Substitutions in a minibinder against a VapC family toxin

The target is a type II toxin-antitoxin system VapC family toxin from a Dehalococcoidia bacterium.

Target sequence: MQPLKPWCVLDASTAVAWLSDVGDIGIWARRQLVARFPAAPDLVLYETSNALRSLALRDVVTWEQARAMQRELVGAQIATFPFPALATRTWELAPNLTTYDASYVALAELLEAPLITLDQRLARAPGVRCEIVAYAEGV

Starting binder sequence: DDDLRRVVESMLPQLEKRLSPEQLEIFRKEMKEVIKKYPGKSASELFLAAHEVLQKLQKKKIFTRDQANYAIALFVLVVLELRRERAERNQ

Here is the predicted structure of the unmutated complex.
Amino acid sequence: MQPLKPWCVLDASTAVAWLSDVGDIGIWARRQLVARFPAAPDLVLYETSNALRSLALRDVVTWEQARAMQRELVGAQIATFPFPALATRTWELAPNLTTYDASYVALAELLEAPLITLDQRLARAPGVRCEIVAYAEGV
Amino acid sequence: DDDLRRVVESMLPQLEKRLSPEQLEIFRKEMKEVIKKYPGKSASELFLAAHEVLQKLQKKKIFTRDQANYAIALFVLVVLELRRERAERNQ
């Protein structure tokens, strides 16, 4: 009898850190993903790709580096889930969360899995019914 | 609400278009074995076990990555819909 690694949900902030951050945030993000099997709404692919594009536009990374990271994202074993399965719960959260944030929360609630995020405001959002694992330790 | 049922009803016919008859038979057999091996387990444990099986089929090139991803998402949603239906009957 062997324990199975639990599922987690990651948002685009964690995905960007996992792919691009060489400091403490990136180390933290990669450790979360080693410890758990990742899931996300398929939105994660668009949102993360757009964030990688922004890094290249701001010269934080080269375009070649951003393209390599985008290929790594697509090739990763993130299980993606369709928005229509999340739609009602996402809308219930709309008074307090953007649709993007709400979709990650809705999936985490649906899977009974923690949401791994850099956004500590999600941990304080009213009505969230999943565990939030947020990167908290700045300084 | 019936979000899960609507999504499952939309995805099931597409699974038969995405998988060959041989792949579909493999999927059905493997998912039955996951359920049989893990009776009374949490949904999370069932999902993880199914994910591991589909990753192996992908590594063996029996399923493409897109086929495996579709299959795991469908399996998860079917399990969750069945749990939701059971919970409603017990209310």
């Amino acid at each position: 009898m062997q324990p199975l690694k639990p599922w987690c949900v990651l948002d685009a902030s964690t995905a960007v850190a996992w792919l691009s951050d060489v400091g403490d945030i990136g180390i933290w993000a990669r450790r979360q993903l080693v410890a758990r099997f990742p899931a996300a709404p398929d939105l994660v692919l668009y949102e993360t790709s757009n964030a990688l594009r922004s890094l290249a536009l701001r010269d934080v990374v080269t375009w070649e580096q951003a393209r390599a990271m985008q290929r790594e994202l697509v090739g990763a074993q993130i299980a993606t889930f369709p928005f229509p399965a999340l739609a009602t719960r996402t809308w219930e959260l709309a008074p307090n969360l953007t649709t993007y944030d709400a979709s990650y929360v809705a999936l985490a609630e649906l899977l009974e899995a923690p949401l791994i995020t850099l956004d500590q405001r999600l941990a304080r959002a009213p009505g969230v019914r999943c565990e939030i694992v947020a990167y908290a330790e700045g300084v | 609400d019936d979000d899960l049922r609507r999504v499952v009803e939309s995805m099931l016919p597409q699974l038969e278009k995405r998988l060959s008859p041989e792949q579909l038979e493999i999927f059905r057999k493997e998912m039955k074995e996951v359920i049989k091996k893990y009776p009374g387990k949490s949904a999370s444990e069932l999902f993880l076990a199914a994910h591991e099986v589909l990753q192996k089929l992908q590594k063996k090139k029996i399923f493409t990555r897109d086929q495996a991803n579709y299959a795991i998402a469908l399996f998860v949603l079917v399990v969750l819909e069945l749990r939701r239906e059971r919970a409603e009957r017990n209310q």

All structures and outcomes here are computed predictions, and none has been measured experimentally.

The first trial makes H51->W and E52->Q in helix 3 of the starting binder, our initial template. H51 rests against target W7 and F37, while E52 grazes target L4. The predicted grip neither tightens nor loosens, so the template stays. The larger ring extends to target A79, but binder D3 loses its hydrogen bonds to target T88, perhaps offsetting the gain.

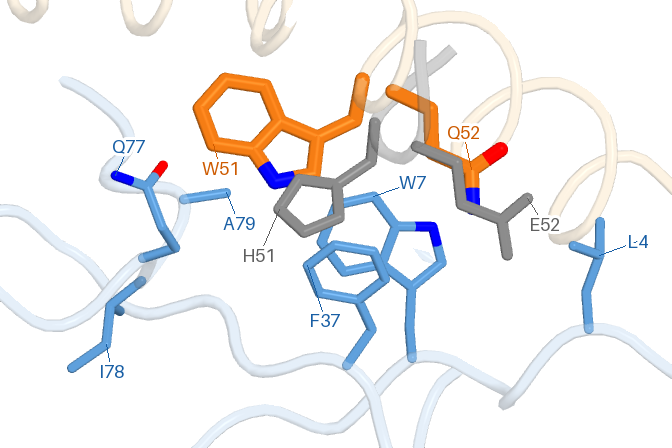
H51->W and E52->Q near target L4, W7, F37 and A79, with old side chains gray, new ones orange and target residues blue. Only one of the repeated predictions is pictured each time, with dashes for its possible hydrogen bonds; a bond that most other predictions lack is treated as absent in the text.

Next come V7->Q, in helix 1 against target P84 and A85, and D66->E, which has no stable partner. Together they appear to disfavor predicted binding. The variant cannot be placed reliably, so contacts offer no explanation.

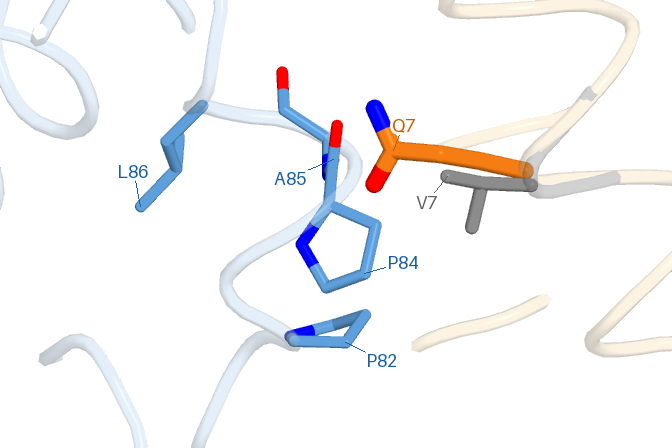
V7->Q near target P84 and A85, overlaid on the template's pose.

The third trial pairs L48->A with H51->W. L48 touches target L4, K5 and F37, and H51 touches target W7 and F37. The pair produces much tighter predicted binding and becomes the template. Both new residues meet target W7 and F37, W51 adds target A79, and binder S44 now hydrogen-bonds to target W7 and the L111 backbone. Since H51->W brought no gain alongside E52->Q, I suspect alanine lets helix 3 settle closer, though it is never tried alone.

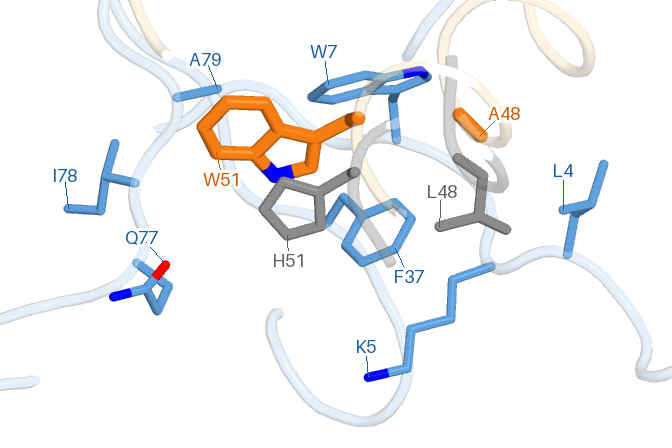
L48->A and H51->W near target L4, K5, W7, F37 and A79.

V7->L and A48->Y follow. V7 now only brushes target P84 and A85, while A48 sits against target W7 and F37. Carrying both, the binder is predicted to bind far worse than the template. No dependable pose emerges; a tyrosine may simply not fit where alanine did.

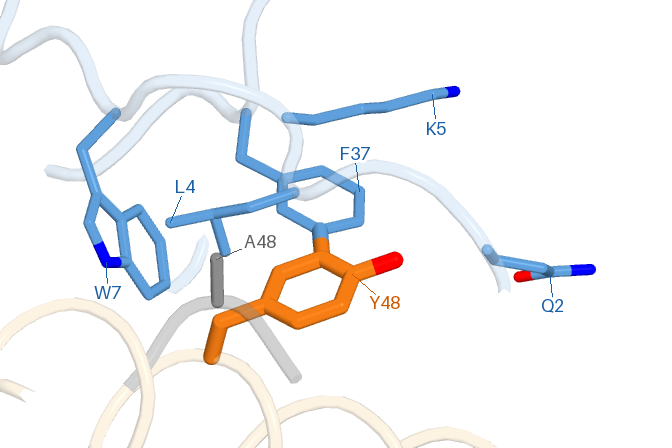
A48->Y near target L4, K5, W7 and F37.

The fifth trial combines V7->F, again beside target P84 and A85, with F47->V, removing a helix 3 ring that touches target W7 and L111. Against the template, the pair likely loses heavily on predicted binding. The placement is uncertain, and neither substitution can be singled out.

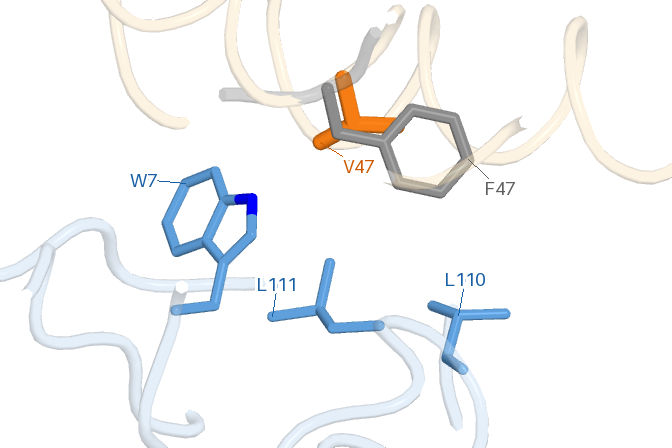
F47->V near target W7, L110 and L111, overlaid on the template's pose.

Then come M11->L and N69->I. M11 lies against target P84 and A85, and N69, in helix 4, hydrogen-bonds to both backbone and side chain of target T80. The modelled grip loosens sharply, leaving no trustworthy pose. Isoleucine's side chain cannot make those bonds, a plausible part of the cost.

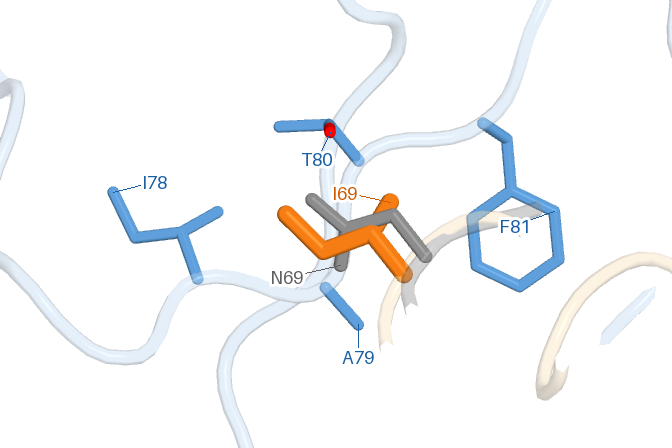
N69->I near target A79, T80 and F81, overlaid on the template's pose.

The seventh trial makes A48->M, R65->A and L77->Q. A48 touches target W7 and F37, R65 hydrogen-bonds to the backbone of target V74 and A76, and L77 touches target A85 and L110. Together they appear to disfavor predicted binding strongly. The binding mode is unresolved, and crowding, lost hydrogen bonds or a less hydrophobic contact could each contribute.

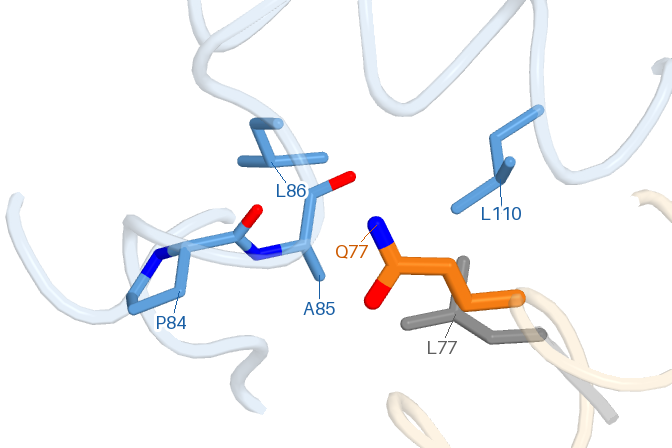
L77->Q near target A85 and L110, overlaid on the template's pose.

A48->I and R65->Q revisit the alanine beside target W7 and F37 and the arginine bonded to the target backbone. They produce much looser predicted binding, without a credible pose. Branched isoleucine may crowd the aromatic rings, and glutamine lacks arginine's reach and charge.

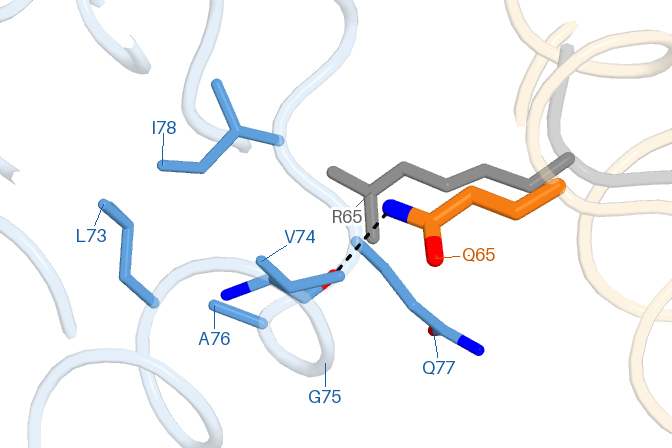
R65->Q near target V74, A76 and I78.

In the ninth trial, R65->F changes that same arginine, and V76->N replaces a valine touching target F81, L110 and L111. Carrying these, the binder is expected to bind far worse, and its position is undefined. The pair looks mismatched, with a hydrophobe facing backbone carbonyls and an amide facing hydrophobes.

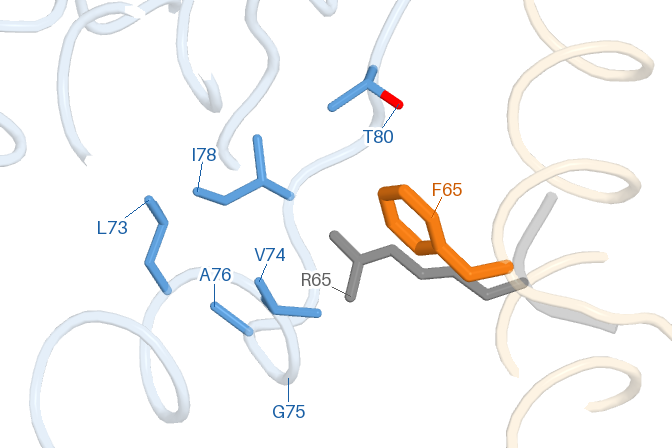
R65->F near target V74, A76 and I78, overlaid on the template's pose.

Next are F47->L, against target W7 and L111, and Q55->R, in marginal contact with target F37 and Q77. The pair likely loses to the template on predicted binding. R55 hydrogen-bonds to target Q77 and leans on F37, but L47 keeps only target W7. Binder S44 loses its hydrogen bonds and A48 leaves target W7, suggesting that helix 3 sits less snugly.

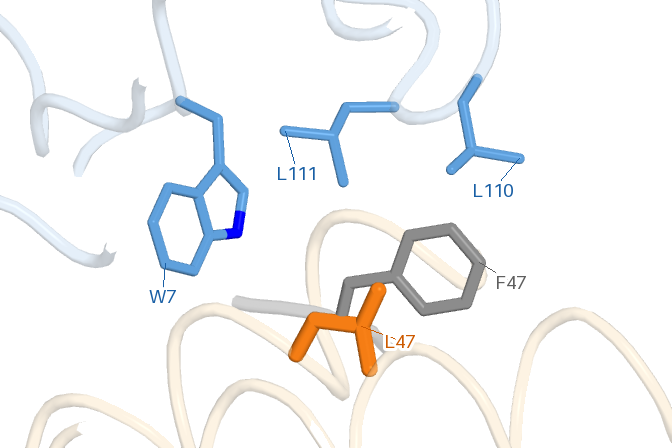
F47->L near target W7, L110 and L111.

The eleventh trial joins F47->N, beside target W7 and L111, to N69->M, at the residue bonded to target T80. The computed grip loosens greatly, and no pose is convincing. Methionine, like isoleucine, probably cannot stand in for the amide, although F47->N may share the blame.

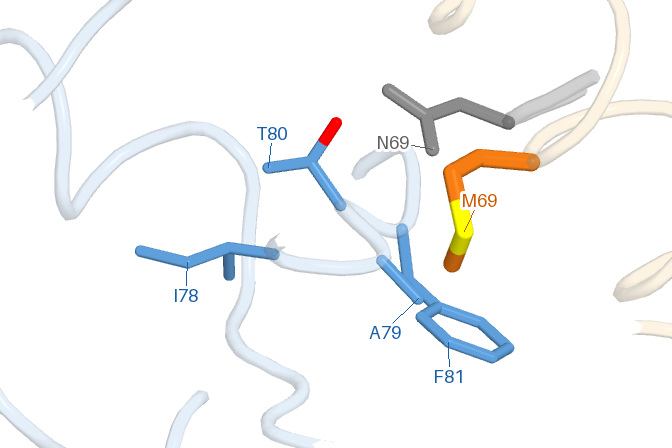
N69->M near target A79, T80 and F81, overlaid on the template's pose.

V7->Q, F47->A and E52->Q come next. V7 skims target P84 and A85, F47 touches target W7 and L111, and E52 skims target L4 and F37. Together they appear to favor predicted binding, and the variant becomes the template. Q7 hydrogen-bonds to the backbone of target P84 and A85, and Q52 rests on target F37. A47 retains target W7, which binder I72 now reaches too. Context seems to matter, since V7->Q was in a losing pair earlier, as were other smaller residues at binder position 47.

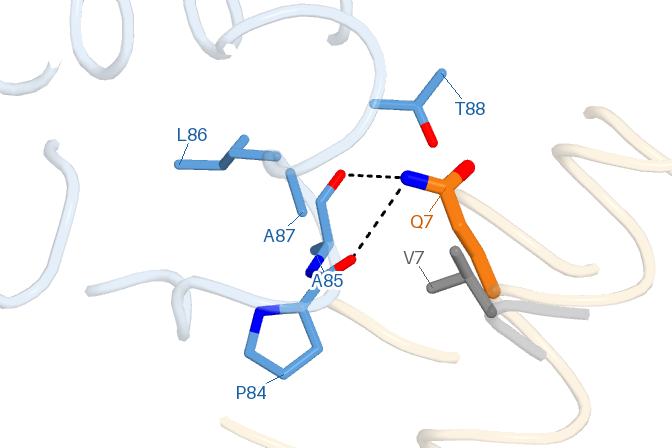
V7->Q near target P84, A85 and L86.

The thirteenth trial makes R65->A and A73->D. R65 now bonds to the backbone of target V74, A76 and I78, and A73 nestles against target F81 and P82. The pair produces far looser predicted binding. A65 has no lasting contact, D73 keeps only target F81, and binder Q7 loses its backbone bonds. Removing an anchor while putting charge against an aromatic ring probably unsettles the interface.

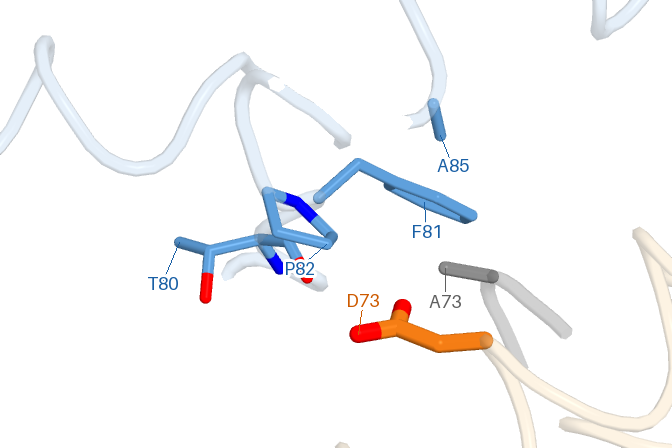
A73->D near target F81 and P82.

L77->W and L80->K then alter helix 4 leucines touching target A85 and L110, respectively. Carrying both, the binder is predicted to bind like the template, which is kept. W77 hydrogen-bonds to the target A85 backbone and touches L110, while K80 bonds to the target L110 backbone and forms a salt bridge with target E112. Binder Q7 loses its bond to target A85, so this may be merely an exchange.

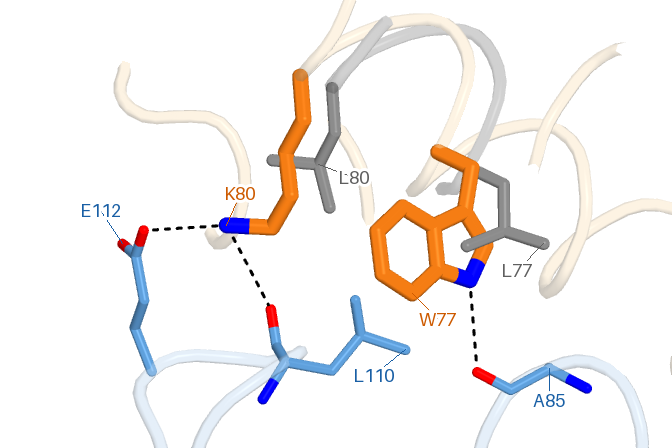
L77->W and L80->K near target A85, L110 and E112.

The fifteenth trial pairs Q7->M, at the glutamine bonded to target P84 and A85, with K37->L, a helix 2 residue grazing target M1. The pair likely loses by a wide margin on predicted binding. Neither new residue holds a contact, and binder M11 leaves target P84 and A85. Helix 1 seems to slip without the glutamine's bonds.

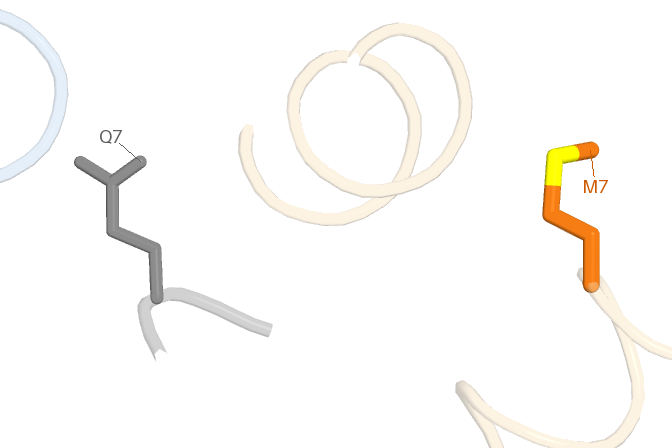
Q7->M, with the old binder overlaid on the new pose and no target residue close enough to draw.

P39->L changes a loop residue with no regular target contact, and V76->M a valine touching target L110. The predicted grip loosens. M76 adds target L111 and L39 stays unengaged, so the contacts do not explain the loss.

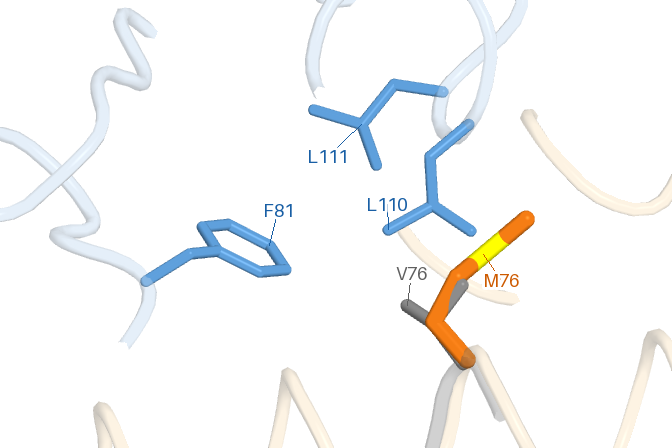
V76->M near target F81, L110 and L111.

The seventeenth trial combines K41->L, in a loop brushing target M1, with L80->K, against target L110. Together they appear binding-neutral in the prediction, and the template stands. K80 again bonds to the target L110 backbone and pairs with E112, while L41 only grazes target L4. An exposed salt bridge may gain little over hydration.

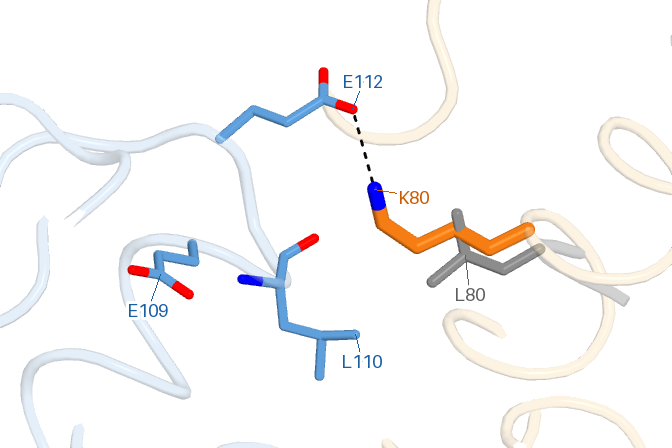
L80->K near target E109, L110 and E112.

Then come D3->E, N69->S and L77->W. D3 touches target T88 near the like-charged E92, N69 bonds to target T80, and L77 touches target A85. They produce much looser predicted binding. S69 keeps a bond to the target T80 side chain but not its backbone, E3 and W77 find no firm contact, and binder Q7 loses its bonds. Serine may be too short, though all three substitutions could contribute.

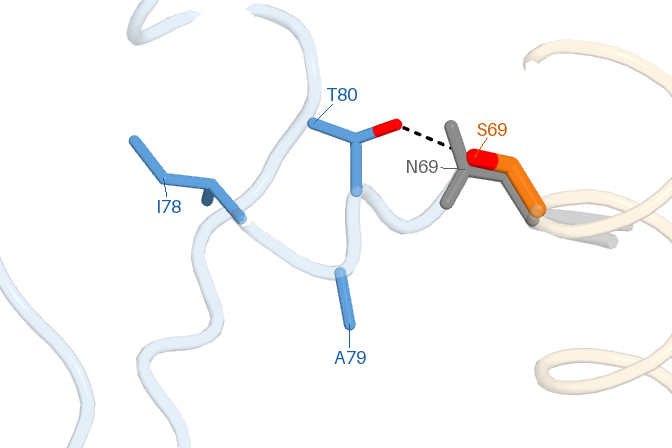
N69->S near target I78, A79 and T80.

The best design overall comes from the twelfth trial and carries V7->Q, F47->A, L48->A, H51->W and E52->Q. It is predicted to bind far better than the starting binder, with a confidently modelled interface.

Final binder sequence: DDDLRRQVESMLPQLEKRLSPEQLEIFRKEMKEVIKKYPGKSASELAAAAWQVLQKLQKKKIFTRDQANYAIALFVLVVLELRRERAERNQ

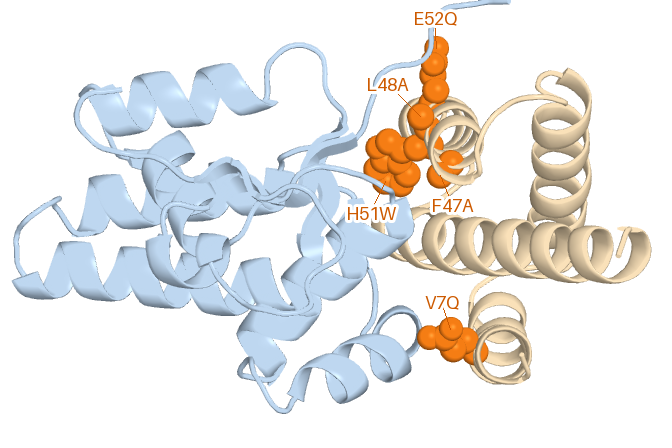
The final complex, with the target pale blue, the binder pale orange and side chains that differ from the start as orange spheres.

The predictions favor a close fit around target W7 and F37, with alanines at binder positions 47 and 48, tryptophan at 51, and S44 hydrogen-bonding nearby. They also favor polar side chains that reach the target backbone: binder Q7 for P84 and A85, R65 for V74, A76 and I78, and N69 for T80. Against target F81, P82, A85 and L110, they favor the nonpolar binder residues A73, V76 and L77, while position 80 tolerates leucine or lysine. They argue against bulk at binder position 48, charge at 73, and replacing R65 or N69. Because every trial combines substitutions, these preferences are inferences, and extra contacts alone do not guarantee better predicted binding.